Biochemist: The target is a bacterial anti-sigma factor antagonist, with this sequence: MELITEKQSEVVVFKLKGRLDALTAPEFEQKCLKWLETGESRFAVDLGELEYISSAGIRSILLIAKRLKAQDGGLAFSRISGMVEKVFNIAGIYSLFPMCASLDEAAAQLKP

The starting minibinder is: SSDILRRFLEVALESDDFEFKDDQFAAFERYLRLVLREREAASAGGDSGPSAALAEEAREARERLAPAVEALEQ

This is the structural model for those sequences.
């Protein structure tokens, strides 16, 4: 999995490429926890190049979503499609978080 | 079927005491995996949908997940 993350204005953005599974989820989790430790509480995650997600990837998303909620923040996604979108929909995640066409829209949904 | 998956996530995210421990999330993972297999069999089946064995396995997984949902709702 390739992962790019940076602070953009008032949100932290993540761009994921490849697979979010048991082998790669720890890296995603650690990057998220590091941002949380710095006080960031609003994450926008672009899924446009993510090809696969496993139950371990779902666990990581939910763990992070719960931590963000405890800090009065939130989690939004952009460019979900393909197999990842099907898994999100079947797992019931799709309706729990903002699903946006772009990172800019995801960031806008997270503003207070 | 997928309704209980969404409900598990809702209660888990709202619960102050929930941690994504292996046992409770393992039940969610198992049922999710079986539902995905059922949906693939239904969409790919020219002759028939998912097998009776797959359907029974999915039903059992749902039954194992239900107590976790109920416990978290308290």
């Amino acid at each position: 999995m390739e992962l790019i993350t940076e602070k953009q204005s008032e949100v932290v953005v993540f761009k994921l490429k490849g697979r979010l599974d048991a082998l790669t989820a720890p890296e995603f989790e650690q990057k998220c926890l590091k941002w949380l430790e710095t006080g960031e509480s609003r994450f926008a995650v672009d899924l446009g190049e993510l090809e696969y997600i496993s139950s371990a990837g779902i666990r990581s998303i939910l763990l992070i979503a719960k931590r963000l909620k405890a800090q009065d923040g939130g989690l939004a996604f952009s460019r979900i499609s393909g197999m990842v979108e099907k898994v999100f929909n079947i797992a019931g995640i799709y309706s729990l978080f903002p699903m946006c066409a772009s990172l800019d829209e995801a960031a806008a949904q997270l503003k207070p | 079927s997928s309704d209980i998956l969404r409900r598990f996530l809702e209660v888990a995210l709202e619960s102050d005491d929930f941690e994504f421990k292996d046992d409770q999330f393992a039940a969610f993972e198992r049922y999710l995996r079986l539902v995905l297999r059922e949906r693939e069999a239904a969409s790919a089946g020219g002759d028939s949908g998912p097998s009776a064995a797959l359907a029974e396995e999915a039903r059992e997984a749902r039954e194992r997940l239900a107590p976790a949902v109920e416990a978290l709702e308290q």

Structural biologist: Every structure and outcome here is a computed prediction, with nothing measured in a lab.

Biochemist: Would the binder replacements V35S and L36V be a gain or a loss for binding?

Structural biologist: A predicted gain, so this variant becomes the incumbent. Both sit in helix 2. S35 only grazes target I90, where valine rested, and V36 keeps I90 but gives up target V87. Binder L5 now reaches I90, so smaller side chains may let the helices settle differently.

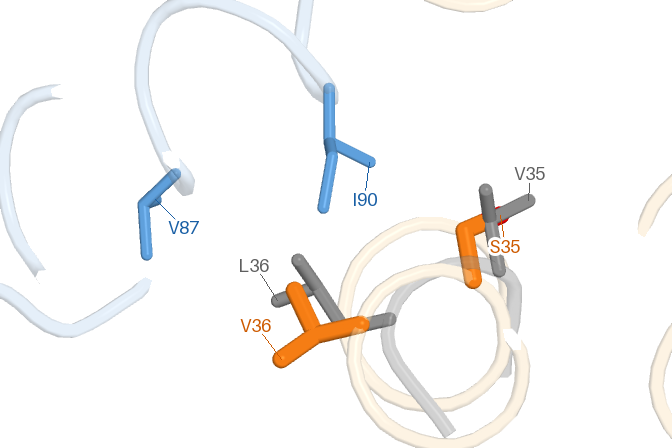
L36V and V35S beside target V87 and I90, with old side chains gray, new ones orange and target residues blue. The close-ups each come from a single predicted structure, whose polar contacts are dashed; only those that persist from model to model count as bonds in the text.

Biochemist: Do F25M and L32N make a better or a worse binder?

Structural biologist: A far worse one, with no reliable complex predicted. In helix 2, F25 lay against target S55 and R59, and L32 against I90 and A91. Losing the ring could hurt, as could putting a polar amide on a nonpolar patch.

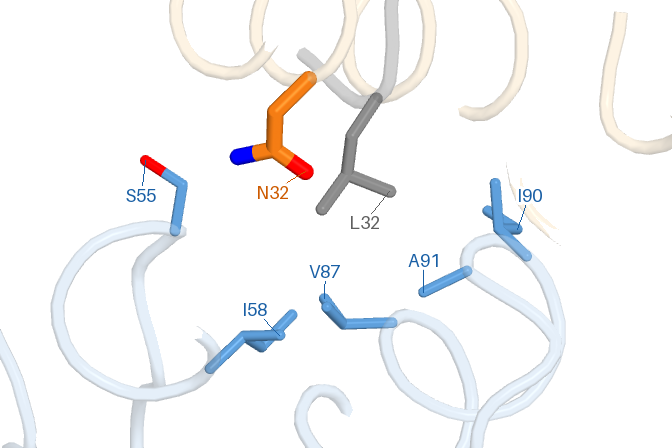
L32N, laid onto the earlier pose, near target V87, I90 and A91.

Biochemist: Do D22W, F25D and V36W impair binding?

Structural biologist: Yes, severely in the prediction, which leaves the binder's placement uncertain. These helix 2 replacements remove an acid near target R59, swap the ring beside it for a charge, and may crowd target I90 with tryptophan. Their effects can't be separated.

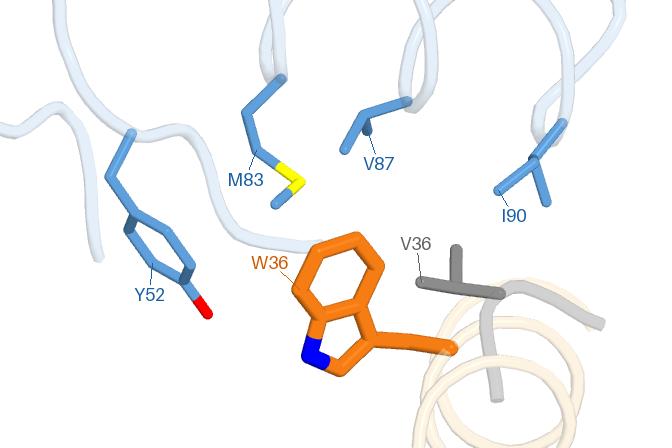
V36W with target M83, V87 and I90.

Biochemist: Does L5I with E14P retain, exceed or fall short of the incumbent's binding?

Structural biologist: It is predicted to fall far short, without a dependable pose. In helix 1, L5 touched target I90 and A91, and E14 formed a salt bridge with target K69. Proline may distort the helix end, and isoleucine's branch near the backbone may fit poorly.

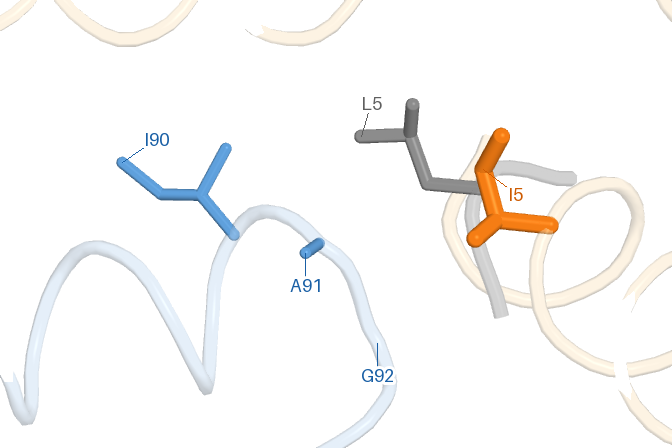
L5I beside target I90, A91 and G92.

Biochemist: Hypothetically, would L13E and F20Y make binding worse or better?

Structural biologist: Much worse, as modelled, and no convincing complex emerges. L13 in helix 1 nestled against target L62 and F97, an oily site that probably rejects a charge. Loop residue F20 lay along target R59, L62 and L63, where an added hydroxyl might also be awkward.

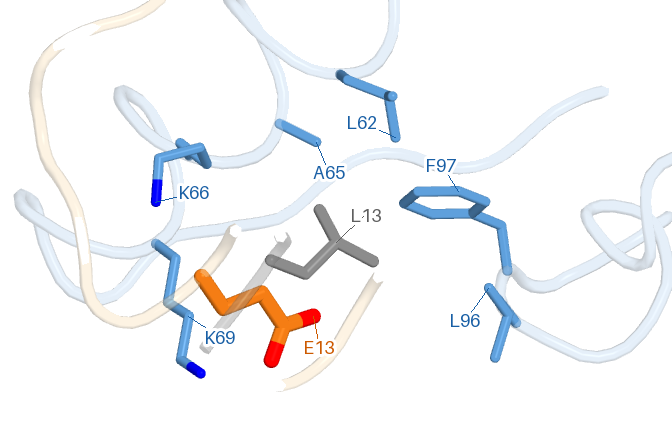
L13E, overlaid on the earlier pose, among target L62, K66 and F97.

Biochemist: Are L5M and E14L a gain or a loss?

Structural biologist: Neither, by prediction, so the incumbent stays. M5 keeps leucine's contacts with target I90 and A91. L14 loses the salt bridge and just brushes target K66 and K69, which suggests that bridge is dispensable.

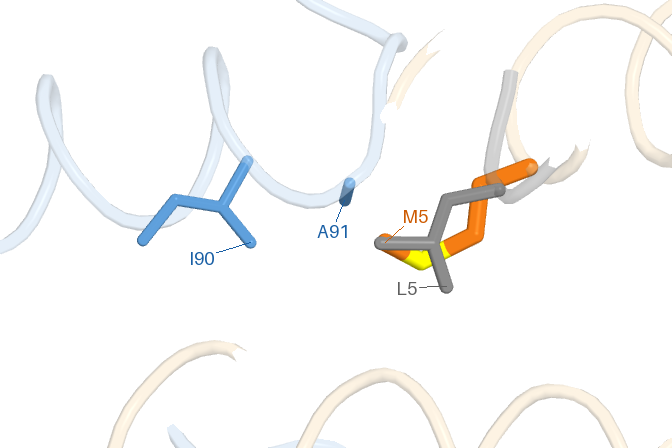
L5M next to target I90 and A91.

Biochemist: Is the binder better or worse with A12S and L13Q?

Structural biologist: Far worse, according to the prediction. In helix 1, S12 loses alanine's backbone hydrogen bond to target K66, while Q13 lies against K66 and abandons target L62 and F97. Both polar replacements at 13 accompany large losses, suggesting it needs a hydrophobic side chain.

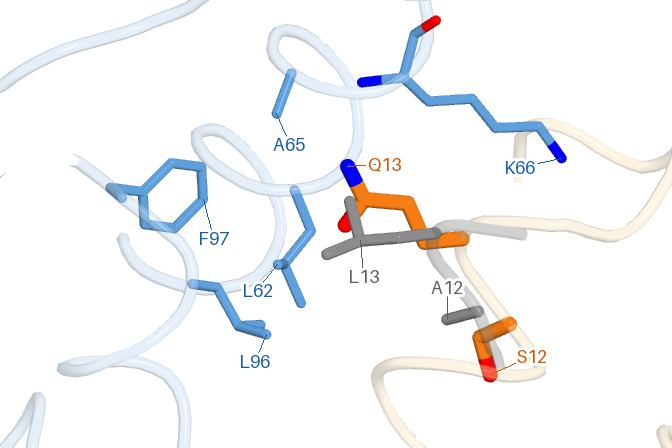
L13Q and A12S with target L62, K66 and F97.

Biochemist: Would F18Y and L32E impair binding?

Structural biologist: Yes, the expected loss is large, and the docking becomes unreliable. Loop residue F18 leaned on target K66, and tyrosine keeps its ring. I suspect E32 more, since it brings a charge to target I90 and A91, though neither replacement appears alone.

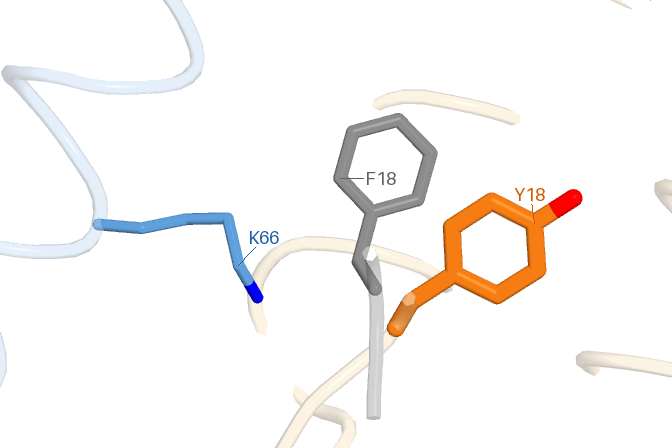
F18Y, superimposed on the earlier pose, beside target K66.

Biochemist: Does the variant with E14S, F28A and E29D match, exceed or trail the incumbent?

Structural biologist: It trails badly in the prediction, with no trustworthy pose. In helix 2, F28 covered target I58 and E29 hydrogen-bonded to target S55. Since losing the E14 salt bridge was tolerated earlier, removing the F28 ring is a plausible cause.

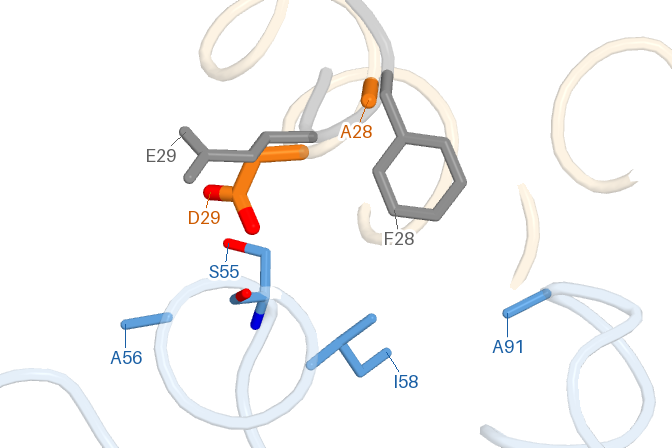
E29D and F28A, placed on the earlier pose, near target S55 and I58.

Biochemist: Would L5M with F25W make binding worse or better?

Structural biologist: Better, as computed, giving a new incumbent. M5 still meets target I90 and A91, while W25 spans target R59 and L62, where phenylalanine touched S55 and R59. Binder R6 gains a backbone-to-backbone hydrogen bond with A91, and binder L9 reaches target I58. L5M brought no gain alongside E14L, so the larger ring may be responsible, but it isn't isolated.

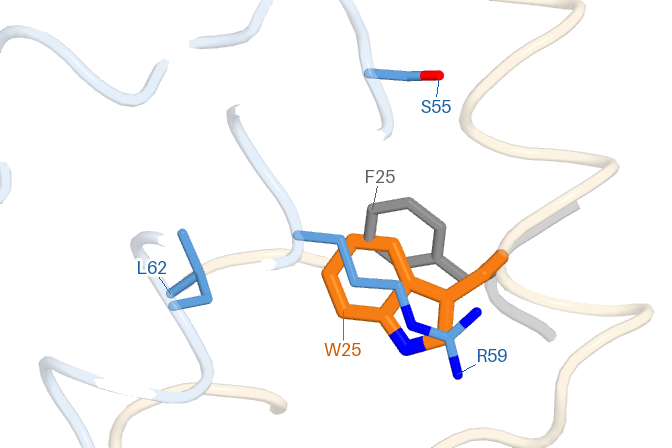
F25W against target S55, R59 and L62.

Biochemist: Do E10S and R39I bring a gain or a loss?

Structural biologist: A predicted loss. In helix 1, the short S10 scarcely reaches target L96, which glutamate lay against. I39 in helix 2 touches target I90, as arginine did. Binder R6 loses its hydrogen bond and L9 loses target I58 and A91, so helix 1 may sit less snugly.

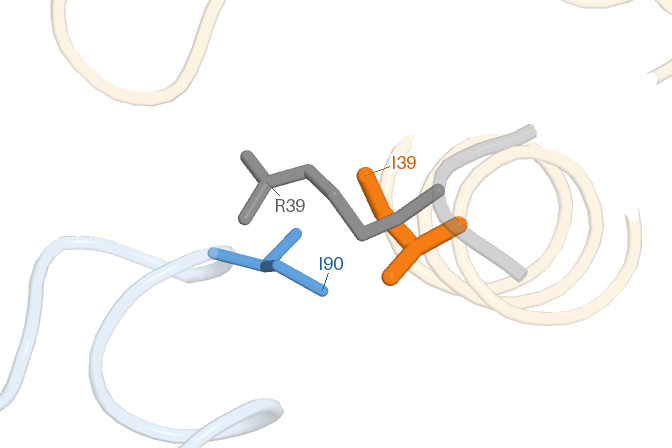
R39I beside target I90.

Biochemist: Do L9Y and F28M give a better or a worse binder?

Structural biologist: A much worse one, in the model. L9 in helix 1 sat among target I58, L62, A91, I93 and L96. Tyrosine adds a hydrogen bond to the A91 backbone but loses I58, as does M28, which makes no lasting target contact. Binder R6, E10 and L13 also lose contacts, perhaps because tyrosine's bulk displaces their helix.

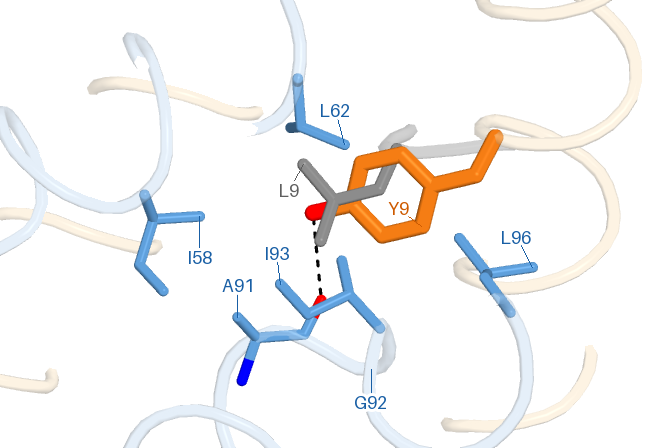
L9Y among target I58, L62, A91, I93 and L96.

Biochemist: Is binding impaired by E14Q, D22E and R39K?

Structural biologist: No, predicted binding is about the same, and the incumbent stands. Q14 skims target K69, as glutamate does in the incumbent. E22 preserves the salt bridge with target R59, and K39 still rests on target I90. Similar chemistry seems sufficient here.

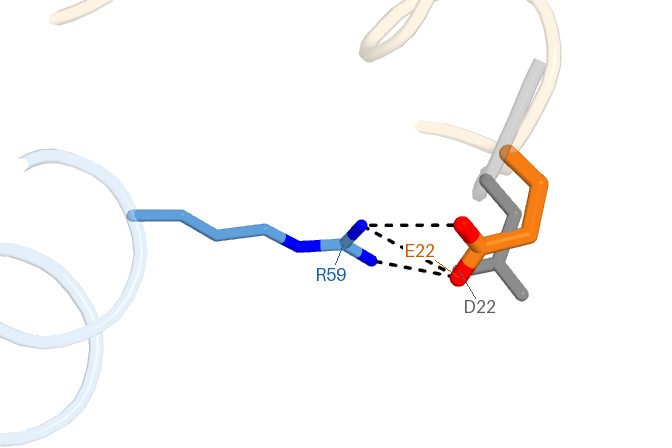
D22E with target R59.

Biochemist: Does combining R6F, F18T and W25E retain, exceed or fall short of the incumbent's binding?

Structural biologist: It falls far short by prediction, with no credible placement. R6 lay over target G92, F18's backbone hydrogen-bonded to target K66, and W25 covered target R59 and L62. An acid at 25 again accompanies a large loss despite the nearby arginine, hinting that ring surface matters more than charge.

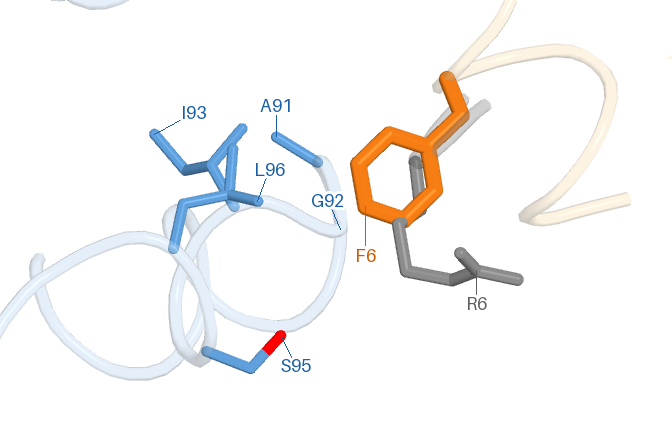
R6F near target A91, G92 and L96.

Biochemist: Suppose we take A12Q, D17E and E29D: worse or better?

Structural biologist: Better in the prediction, and this becomes the incumbent. Q12 reaches target L62 and makes a backbone hydrogen bond to K66, which alanine only grazed. D29 adds a hydrogen bond to its contact with target S55, and binder F28 shifts from target I58 to S55. Loop position 17 has no stable target contact either way. Positions 12 and 29 are the likelier contributors, so E29D alone probably doesn't explain the earlier loss.

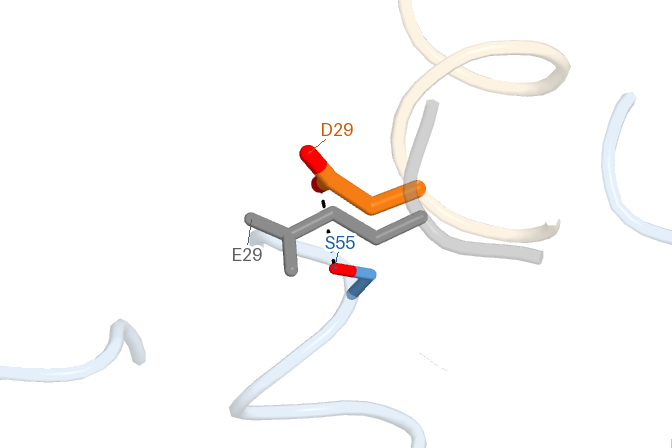
E29D beside target S55.

Biochemist: Would E10Q and S43E be a gain or a loss?

Structural biologist: Neither, as computed, so they aren't carried forward. Q10 keeps the contact with target L96. In helix 2, E43 forms a salt bridge with target K86 where serine had no steady contact, and binder E40 joins it. Binder E14 loses its bridge to target K69, so the changes may offset each other.

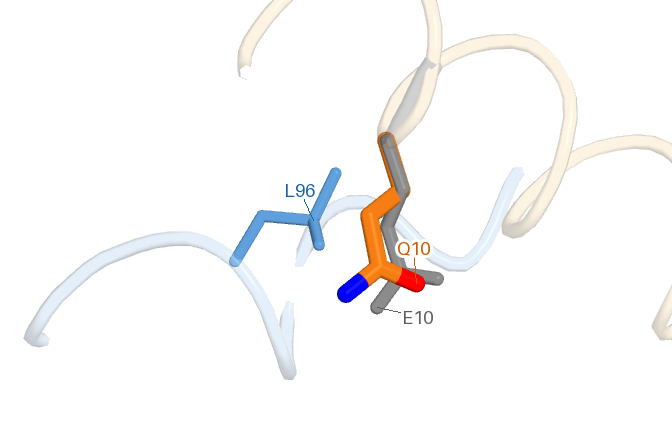
E10Q next to target L96.

Biochemist: Which design is best overall?

Structural biologist: The one carrying L5M, A12Q, D17E, F25W, E29D, V35S and L36V. It is predicted to bind far better than the start, with a confidently modelled interface: SSDIMRRFLEVQLESDEFEFKDDQWAAFDRYLRLSVREREAASAGGDSGPSAALAEEAREARERLAPAVEALEQ

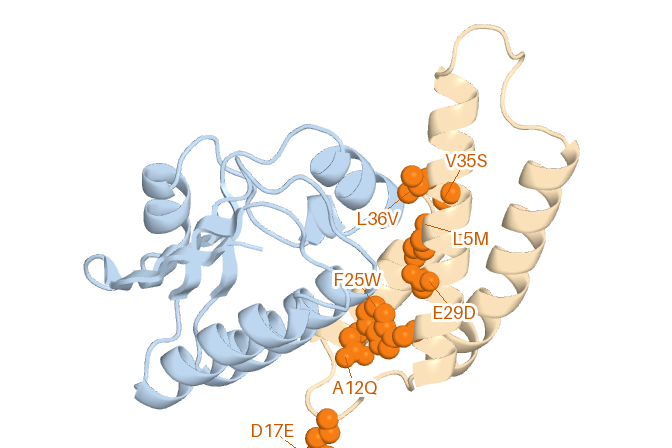
The final complex, with the target pale blue, the binder pale orange and side chains that differ from the start as orange spheres.

Biochemist: What does this target want from a binder?

Structural biologist: The predictions favor hydrophobic cover for target I58, L62, I90, A91, I93 and F97. Binder L9, L13 and L32 supply much of it, helped by methionine or leucine at 5 and valine at 36. Aromatic rings suit binder positions 25 and 28, with tryptophan at 25 against target R59.

Around that core, they favor an acid at binder 22 for target R59, aspartate at 29 for S55, glutamine at 12 reaching L62, and backbone hydrogen bonds to K66 and A91. Glutamate or glutamine works at binder 10, and arginine or lysine at 39, while extra salt bridges to K86 bring no net predicted gain.

Since the replacements came in groups, the cautions are inferences: avoid polar or charged side chains at binder 13 and 32, loss of the rings at 25 and 28, extra bulk at 9 and 36, and proline at 14.